The target is a polymerase nucleotidyl transferase domain-containing protein from the Terrabacteria group of bacteria, possibly just one domain of it. The binder is a nanobody, and its site spans part of a helix, some strands and the neighbouring loops.

Target sequence: MLAVAEIADGVKEVAADYPVERIELFGSYAQNRATDNSDVDLLVEFTSLAVSLLTLSSLRRNLENRLGVSVDLVHLPLPEGSFLDVGETVMLYER

Starting nanobody: EVQLVESGGGLVQAGGSLRLSCVASGIESLGILLAWYRQPPGNERDWVATILHRSTKYADSVKGRFTVSRDNAKNTLYLQMNSLEPEDTATYYCWDSRFNIWGQGTLVTVSS

Computed backbone of the complex, before any changes:
Amino acid sequence: MLAVAEIADGVKEVAADYPVERIELFGSYAQNRATDNSDVDLLVEFTSLAVSLLTLSSLRRNLENRLGVSVDLVHLPLPEGSFLDVGETVMLYER
Amino acid sequence: EVQLVESGGGLVQAGGSLRLSCVASGIESLGILLAWYRQPPGNERDWVATILHRSTKYADSVKGRFTVSRDNAKNTLYLQMNSLEPEDTATYYCWDSRFNIWGQGTLVTVSS
């Protein structure tokens, strides 16, 4: 189980190589209720709306390799009309 | 190739029920945030329901009648539609946040 500071360090290192505008932590880690089985849940906004599936997959894989845990990405912005209530978030990276 | 395929649409009388399925292929698992949208004939695509982990949200027009759920073992998203009304007639699409992809749609027609 990672500390949030460790997640932030890893995210900052990886995100620098991608066209990322910002990354926020949400879910169990952000709410301080993570367990050893918890995934790291991240909201990701890119600098462009046109991001390839290869870029998305590469980012997720590199984050998983750097952090040593499973990572879930939610690509922002959501389709029009969507509601997303993730609860509290922690800003990890902002360019 | 990553694909989402919707199924379960068809013709049903008002008051009836249908269950839609959305199956992913070419990926190990669906993302944690999934949604259903619908496009009525001649109109824009409207949001219907969202599931984030186990948390669900619904458009006001479908609350109490529709239930979104997922089965991670089958890599499948479901939409249970009860008490169907003619206004529910639309092509229904699933959407996956991990890959920002849509399915091809399944047509639901509700007759009076």
């Amino acid at each position: 189980m990672l500390a949030v500071a460790e997640i932030a360090d890893g995210v900052k290192e990886v995100a620098a190589d991608y066209p990322v505008e910002r990354i926020e932590l949400f879910g169990s880690y952000a709410q301080n209720r993570a367990t050893d089985n918890s995934d790291v849940d991240l909201l990701v906004e890119f600098t462009s709306l046109a991001v390839s599936l290869l870029t998305l997959s590469s980012l997720r894989r590199n984050l998983e390799n750097r952090l040593g845990v499973s990572v879930d990405l939610v690509h922002l912005p959501l389709p029009e009309g969507s509601f997303l209530d993730v609860g509290e978030t922690v800003m990890l990276y902002e360019r | 190739e990553v694909q989402l395929v919707e199924s379960g649409g068809g013709l049903v009388q008002a008051g009836g029920s249908l269950r839609l399925s959305c199956v992913a292929s070419g990926i190990e698992s669906l993302g944690i945030l999934l949604a259903w949208y619908r496009q009525p004939p001649g109109n824009e695509r409207d949001w219907v329901a969202t599931i984030l982990h186990r948390s669900t949200k619904y458009a006001d027009s479908v609350k109490g009648r529709f239930t979104v759920s997922r089965d991670n073992a089958k890599n499948t998203l479901y939409l249970q539609m009860n008490s169907l009304e003619p206004e529910d007639t639309a092509t229904y699409y699933c959407w996956d946040s991990r890959f920002n992809i849509w399915g091809q749609g399944t047509l639901v027609t509700v007759s009076s």

All structures and binding effects here are computed estimates that only experiments could confirm. Numbering runs sequentially along each chain, not by an antibody scheme. Mutations are always in the nanobody, and each step is compared with the best design so far.

## Step 1: L52I/S97F

Problem: Nanobody L52, in CDR2, rests on target F26 and V86, while S97, in CDR3, only grazes target L73, V74 and H75. What does L52I/S97F do?

Solution: The variant is predicted to bind far worse and is dropped. It cannot be placed on the target with confidence. The phenyl ring may be too bulky beside the target strand, but either mutation could be responsible.

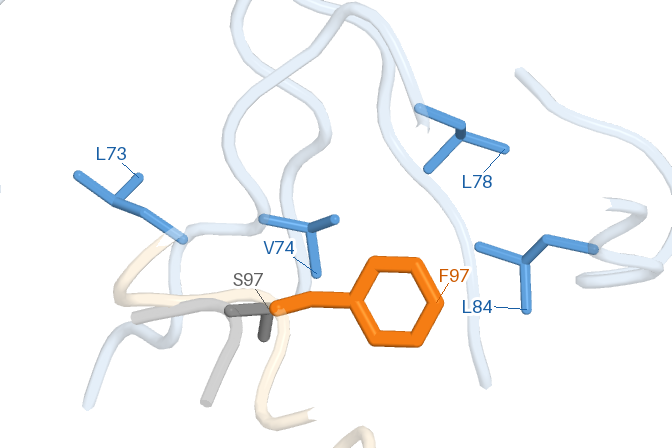
S97F is shown with the old side chain in gray, the new one in orange, and target L73, V74, L78 and L84 in blue. Dashes in these pictures mark polar contacts in a single prediction; the description keeps to bonds found in a majority of the models.

## Step 2: S97Y

Problem: Nanobody S97 sits at the edge of contact with target L73 through H75. How does S97Y fare alone?

Solution: The predicted effect is negative, so the starting design stays. Again no reliable pose emerges, which suggests that an aromatic ring at 97 is enough to disturb the fit.

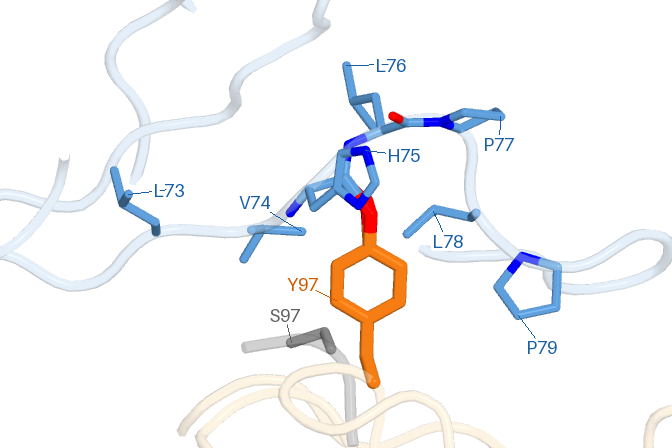
S97Y is shown beside target L73 through P79.

## Step 3: I32P

Problem: In CDR1, nanobody I32 lies against target F26, D41, D72 and V74. What follows from I32P?

Solution: The mutation is predicted to be advantageous and is kept. Proline retains only the contact with target D72. Elsewhere, nanobody T50 reaches target L84 and nanobody N100 hydrogen-bonds to the backbone of target H75 and P77, although nanobody L33 leaves target L78. Proline restricts the backbone, so it may help by shaping the loop and letting other residues settle.

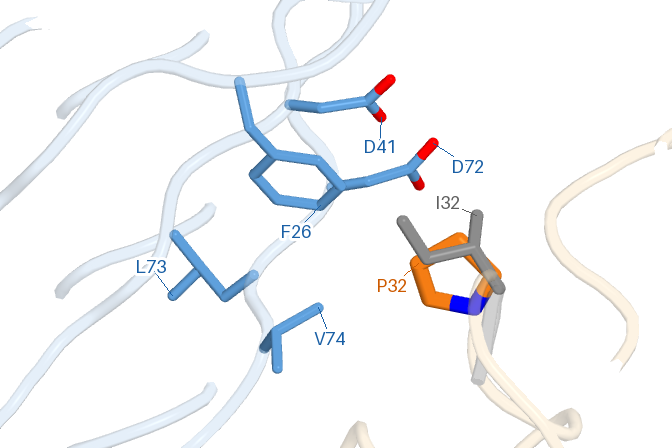
I32P is shown with target F26, D41, D72, L73 and V74.

## Step 4: W95Y/R98Q

Problem: In CDR3, nanobody W95 covers target L78, P79 and L84, and R98 forms a salt bridge with target D72. How does W95Y/R98Q compare?

Solution: The pair is predicted to bind better, and both mutations carry forward. Y95 keeps only target P79. Q98 lies against target R60 and L73 and hydrogen-bonds to the L73 backbone, while nanobody N100 loses its new hydrogen bonds. In the starting design, arginine at 98 is close to the equally positive target R60, so a neutral amide may suit this spot. Neither mutation can take sole credit.

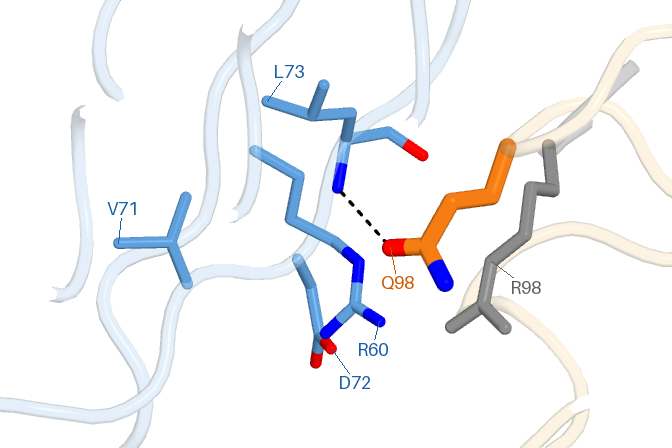
R98Q is shown with target R60, V71, D72 and L73.

## Step 5: N100E

Problem: Nanobody N100, in CDR3, leans on target H75. What is the effect of N100E?

Solution: N100E is predicted to be damaging and is discarded. Glutamate keeps target H75 and adds target L56, and the backbone of nanobody Q98 gains a hydrogen bond to target H75. These gains do not explain the result, though placing a charge against leucine may be costly.

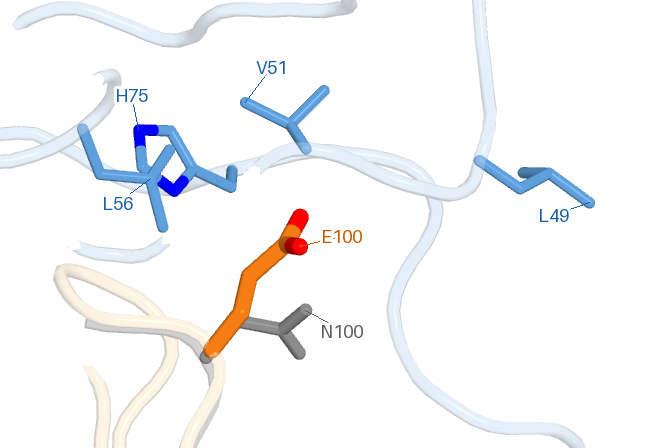
N100E is shown among target L49, V51, L56 and H75.

## Step 6: K57H/Y95W

Problem: Nanobody K57, in CDR2, touches target F83, and Y95 touches target P79. Where does K57H/Y95W lead?

Solution: This variant is predicted to bind worse and is set aside. H57 still meets target F83, and W95 adds target L78. In the nanobody framework, however, Y37 loses its hydrogen bond to the backbone of target P79, and W47 loses target G81. The larger ring may shift this target loop, though the histidine could also contribute.

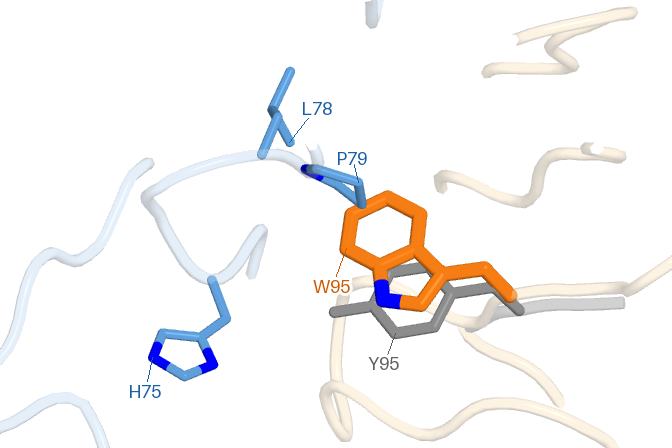
Y95W is shown with target H75, L78 and P79.

## Step 7: S97W

Problem: The backbone of nanobody S97 now hydrogen-bonds to the backbone of target H75. What happens with S97W?

Solution: The predicted effect is strongly negative, and serine stays. As with the other aromatic residues here, no dependable pose is found. The two backbones probably approach too closely to leave room for a ring.

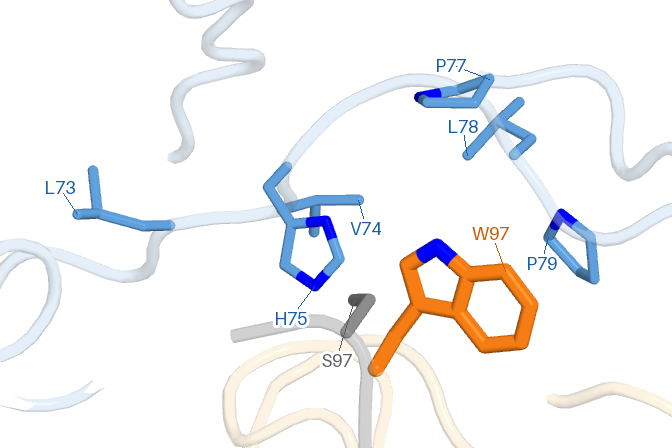
S97W is shown near target L73 through H75 and P77 through P79.

## Step 8: H53K/Q98R

Problem: Nanobody H53, in CDR2, hydrogen-bonds to target D41. Q98 touches target R60 and bonds to the backbone of target L73. What comes of H53K/Q98R?

Solution: Together they are predicted to be damaging, and neither is kept. K53 forms salt bridges with target D41 and D72, but R98 gives up the backbone bond and brings its charge near target R60. That repulsion may outweigh whatever the lysine offers.

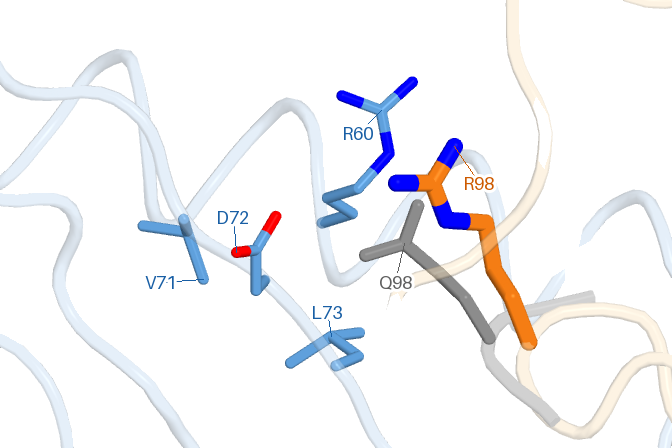
Q98R is shown with target R60, V71, D72 and L73.

## Step 9: L52Y/S97D

Problem: Nanobody L52 contacts target F26 and V86, and S97 pairs with the backbone of target H75. How does the design respond to L52Y/S97D?

Solution: It is predicted to bind worse, so the best design so far stands. Y52 touches target F26, V74 and L84 and hydrogen-bonds to target D41, while D97 adds hydrogen bonds to target H75. Meanwhile nanobody H53 switches from target D41 to D72, and nanobody Q98 loses target L73. The new contacts may come at the expense of more useful ones.

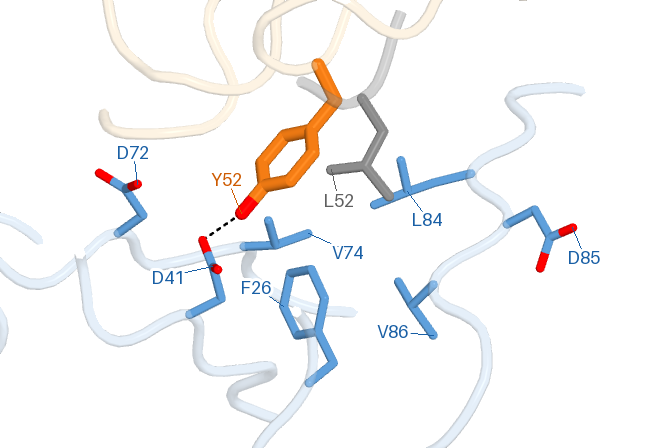
L52Y is shown with target F26, D41, D72, V74 and L84 through V86.

## Step 10: T50M/F99E

Problem: Nanobody T50, in CDR2, just brushes target F83, while F99, in CDR3, rests on L53 of the target helix. What does T50M/F99E bring?

Solution: The predicted effect is negative, and the pair is dropped. M50 reaches target F83 and L84, but E99 hardly engages the helix. Nanobody V2 also loses target L53, which nanobody I101 picks up, and nanobody E44 nears the like-charged target E80. Trading a hydrophobic ring for a charge beside leucine is a plausible cause, though it is not tested alone.

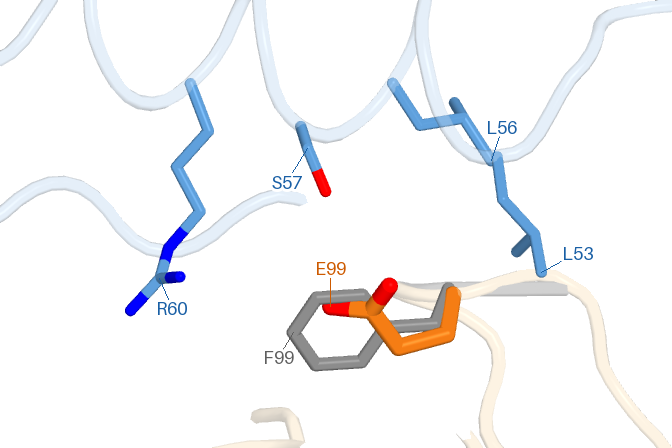
F99E is shown with target L53, L56, S57 and R60.

## Step 11: L33N/F99I

Problem: Nanobody L33, in CDR1, sits against target V74 and L78, and F99 against target L53. What is the result of L33N/F99I?

Solution: The variant is predicted to bind much worse and is discarded. Its position on the target is uncertain. Polar asparagine probably suits the hydrophobic patch poorly, and isoleucine may not replace the ring at 99, but their effects cannot be separated.

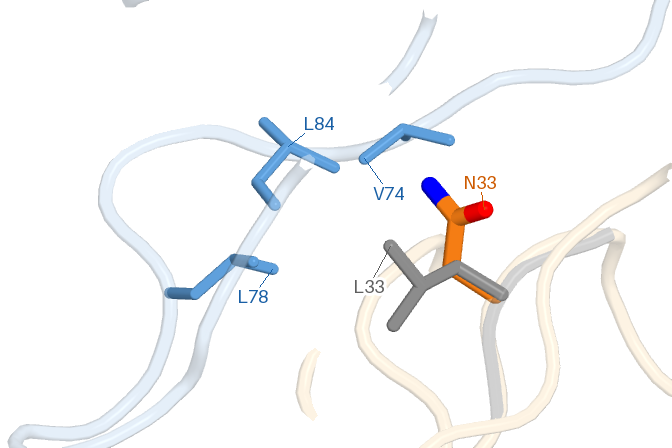
L33N is shown with target V74, L78 and L84, with the variant laid onto the earlier design's pose.

## Step 12: Q98I

Problem: Nanobody Q98 lies along target R60 and L73, hydrogen-bonding to the backbone of the latter. What does Q98I change?

Solution: It is predicted to be highly damaging, so glutamine stays. No convincing pose remains. Isoleucine removes the side chain's ability to hydrogen-bond and branches close to the backbone. Since arginine also lacks the bond to target L73, the position seems to call for a neutral, polar side chain.

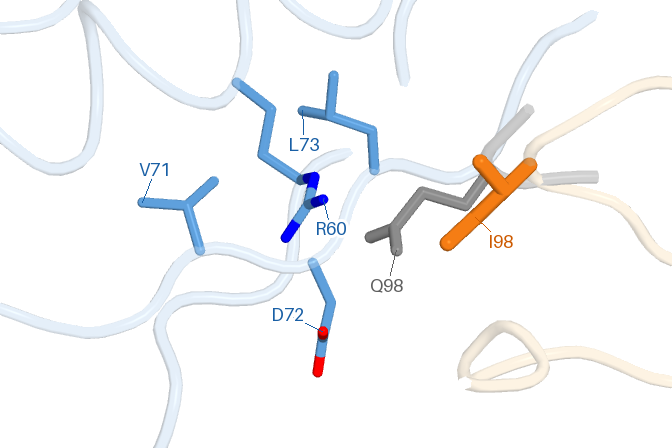
Q98I is shown with target R60, V71, D72 and L73.

## Step 13: L33Y

Problem: Nanobody L33 contacts target V74 and L78. How does L33Y fare?

Solution: L33Y is predicted to bind better and joins the best design so far. Tyrosine keeps both contacts, extends to target F83 and L84, and hydrogen-bonds to the F83 backbone. Nanobody S97 gains a bond to the backbone of target H75, while nanobody Y37 loses its bond to that of target P79. The ring likely fills the hydrophobic patch more fully, with its hydroxyl finding a polar partner at the rim.

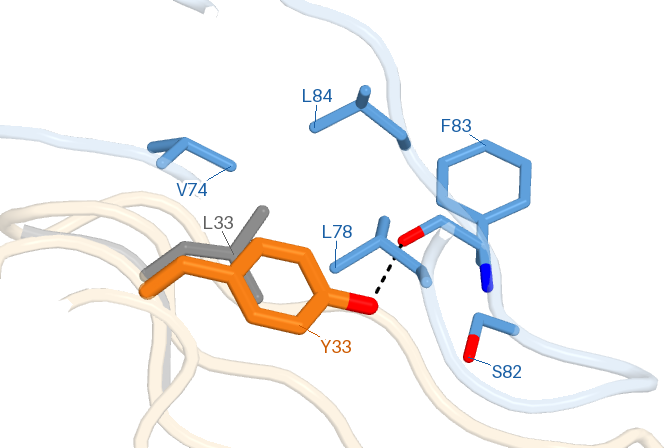
L33Y is shown with target V74, L78, S82, F83 and L84.

## Step 14: H53K/N100V

Problem: Nanobody H53 hydrogen-bonds to target D41. N100 touches target H75 and bonds to the backbone of target V51. What follows from H53K/N100V?

Solution: The predicted effect is strongly positive, and both mutations are kept. K53 forms salt bridges with target D41 and D72, this time with glutamine still at nanobody position 98. V100 rests on target L56 and H75, as glutamate did in step 5, but without a charge. The backbone of nanobody Q98 gains a bond to target H75, and nanobody S97 loses one. Charge pairing and hydrophobic contact may both help, in unknown proportions.

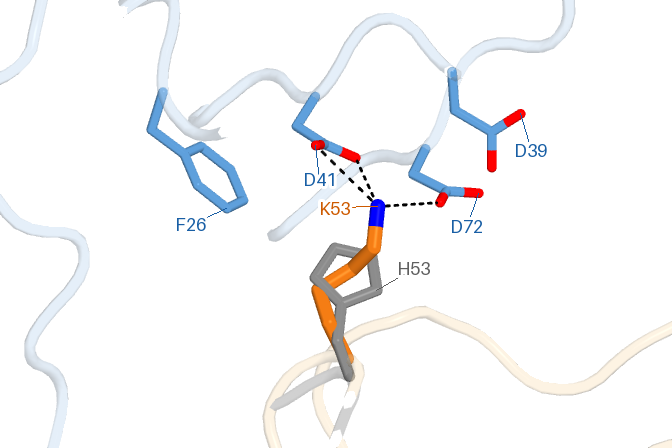
H53K is shown with target F26, D39, D41 and D72.

## Step 15: T50D/L52G

Problem: Nanobody T50 makes only slight contact with target F83, and L52 rests on target F26. What happens with T50D/L52G?

Solution: The pair is predicted to bind far worse and is dropped. D50 hydrogen-bonds to target S82 and the backbone of target F83 and L84, while G52 makes no lasting contact. Nanobody Y33 moves toward target F26, losing target L78 and F83. Removing the leucine may leave a gap that draws the tyrosine away, or the aspartate may displace it.

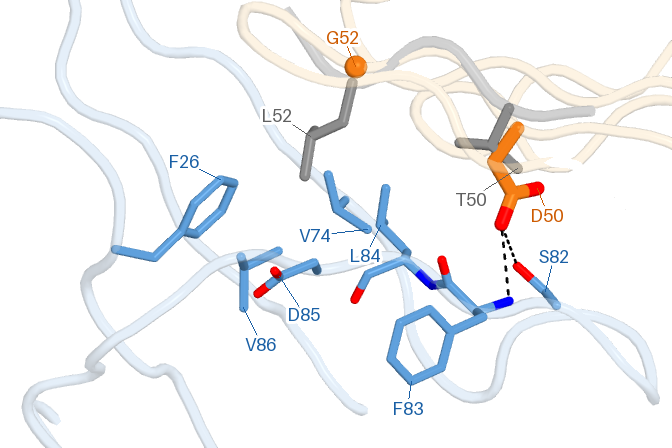
T50D/L52G is shown with target F26, V74 and S82 through V86.

## Step 16: K53H/Q98R

Problem: Nanobody K53 pairs with target D41 and D72, while Q98 touches target R60 and hydrogen-bonds to target L73 and H75. How does K53H/Q98R compare?

Solution: It is predicted to be damaging, leaving the best design so far unchanged. H53 still touches both aspartates, but a hydrogen bond to target D41 replaces the salt bridges. R98 keeps the bond to target H75, loses target L73 and again sits by the positive target R60. Both changes plausibly worsen the match of charges.

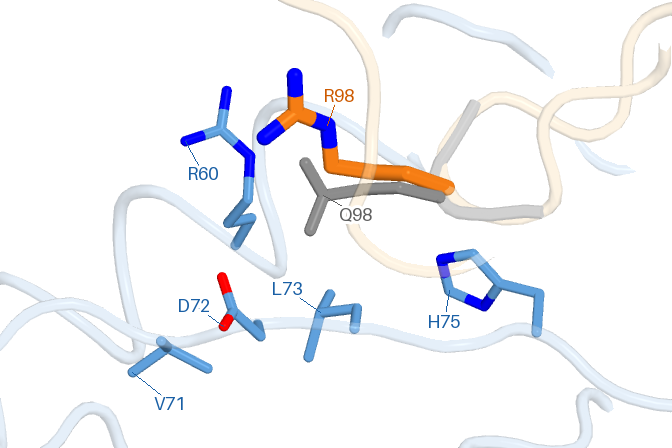
Q98R is shown with target R60, V71, D72, L73 and H75.

## Step 17: K57M

Problem: Nanobody K57 lies against target F83. What is the effect of K57M?

Solution: The mutant is predicted to bind worse, so lysine stays. Methionine also touches target F83, but nanobody Y33 loses its packing against that residue. The contacts offer little further explanation, though lysine's charge may suit the nearby target D85.

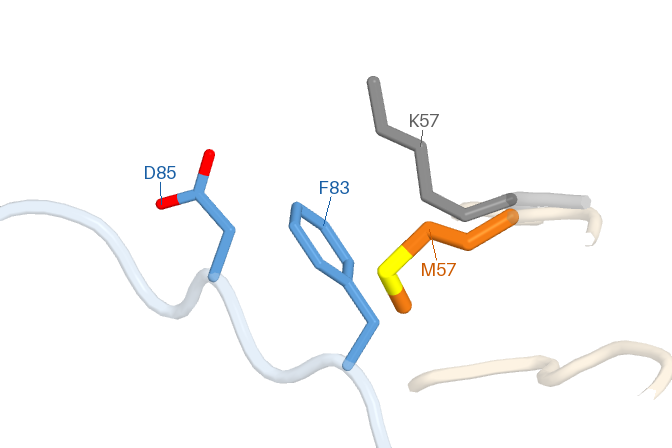
K57M is shown with target F83 and D85.

## What the target wants

The best design overall comes from step 14. It carries I32P/L33Y/H53K/W95Y/R98Q/N100V, has a confidently modelled interface, and is predicted to bind far better than the starting nanobody.

Final nanobody: EVQLVESGGGLVQAGGSLRLSCVASGIESLGPYLAWYRQPPGNERDWVATILKRSTKYADSVKGRFTVSRDNAKNTLYLQMNSLEPEDTATYYCYDSQFVIWGQGTLVTVSS

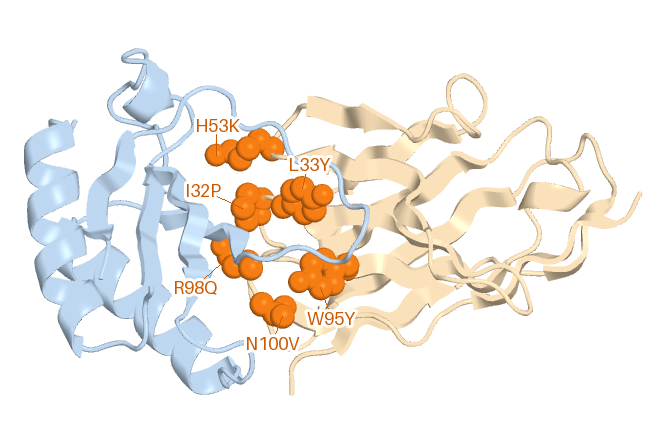
The final complex is shown with the target in pale blue, the nanobody in pale orange, and the side chains that differ from the start as orange spheres.

The predictions favor hydrophobic cover for the target's nonpolar patches. Nanobody Y33 spans target V74, L78, F83 and L84 and adds a backbone hydrogen bond, while nanobody L52 covers target F26. On the helix, nanobody F99 and V100 meet target L53 and L56. Nanobody Y95 and the framework residues Y37, W47 and W102 line the target loop from P79 to F83, with nanobody K57 also touching F83.

Along the target strands, the predictions favor proline at nanobody position 32, lysine at 53 facing target D41 and D72, a small serine at 97 beside the backbone of target H75, and neutral glutamine at 98 bonding to the backbone of target L73. The support for K53, Y95 and V100 comes only from paired mutations.

In the nanobody, the predictions argue against aromatic rings at 97, isoleucine at 98, glutamate at 100 and methionine at 57. Less directly, they disfavor arginine at 98 near target R60, and the loss of hydrophobic bulk at 33, 52 or 99. Extra contacts are not enough, since several variants gain them while disturbing existing ones and are predicted to bind worse.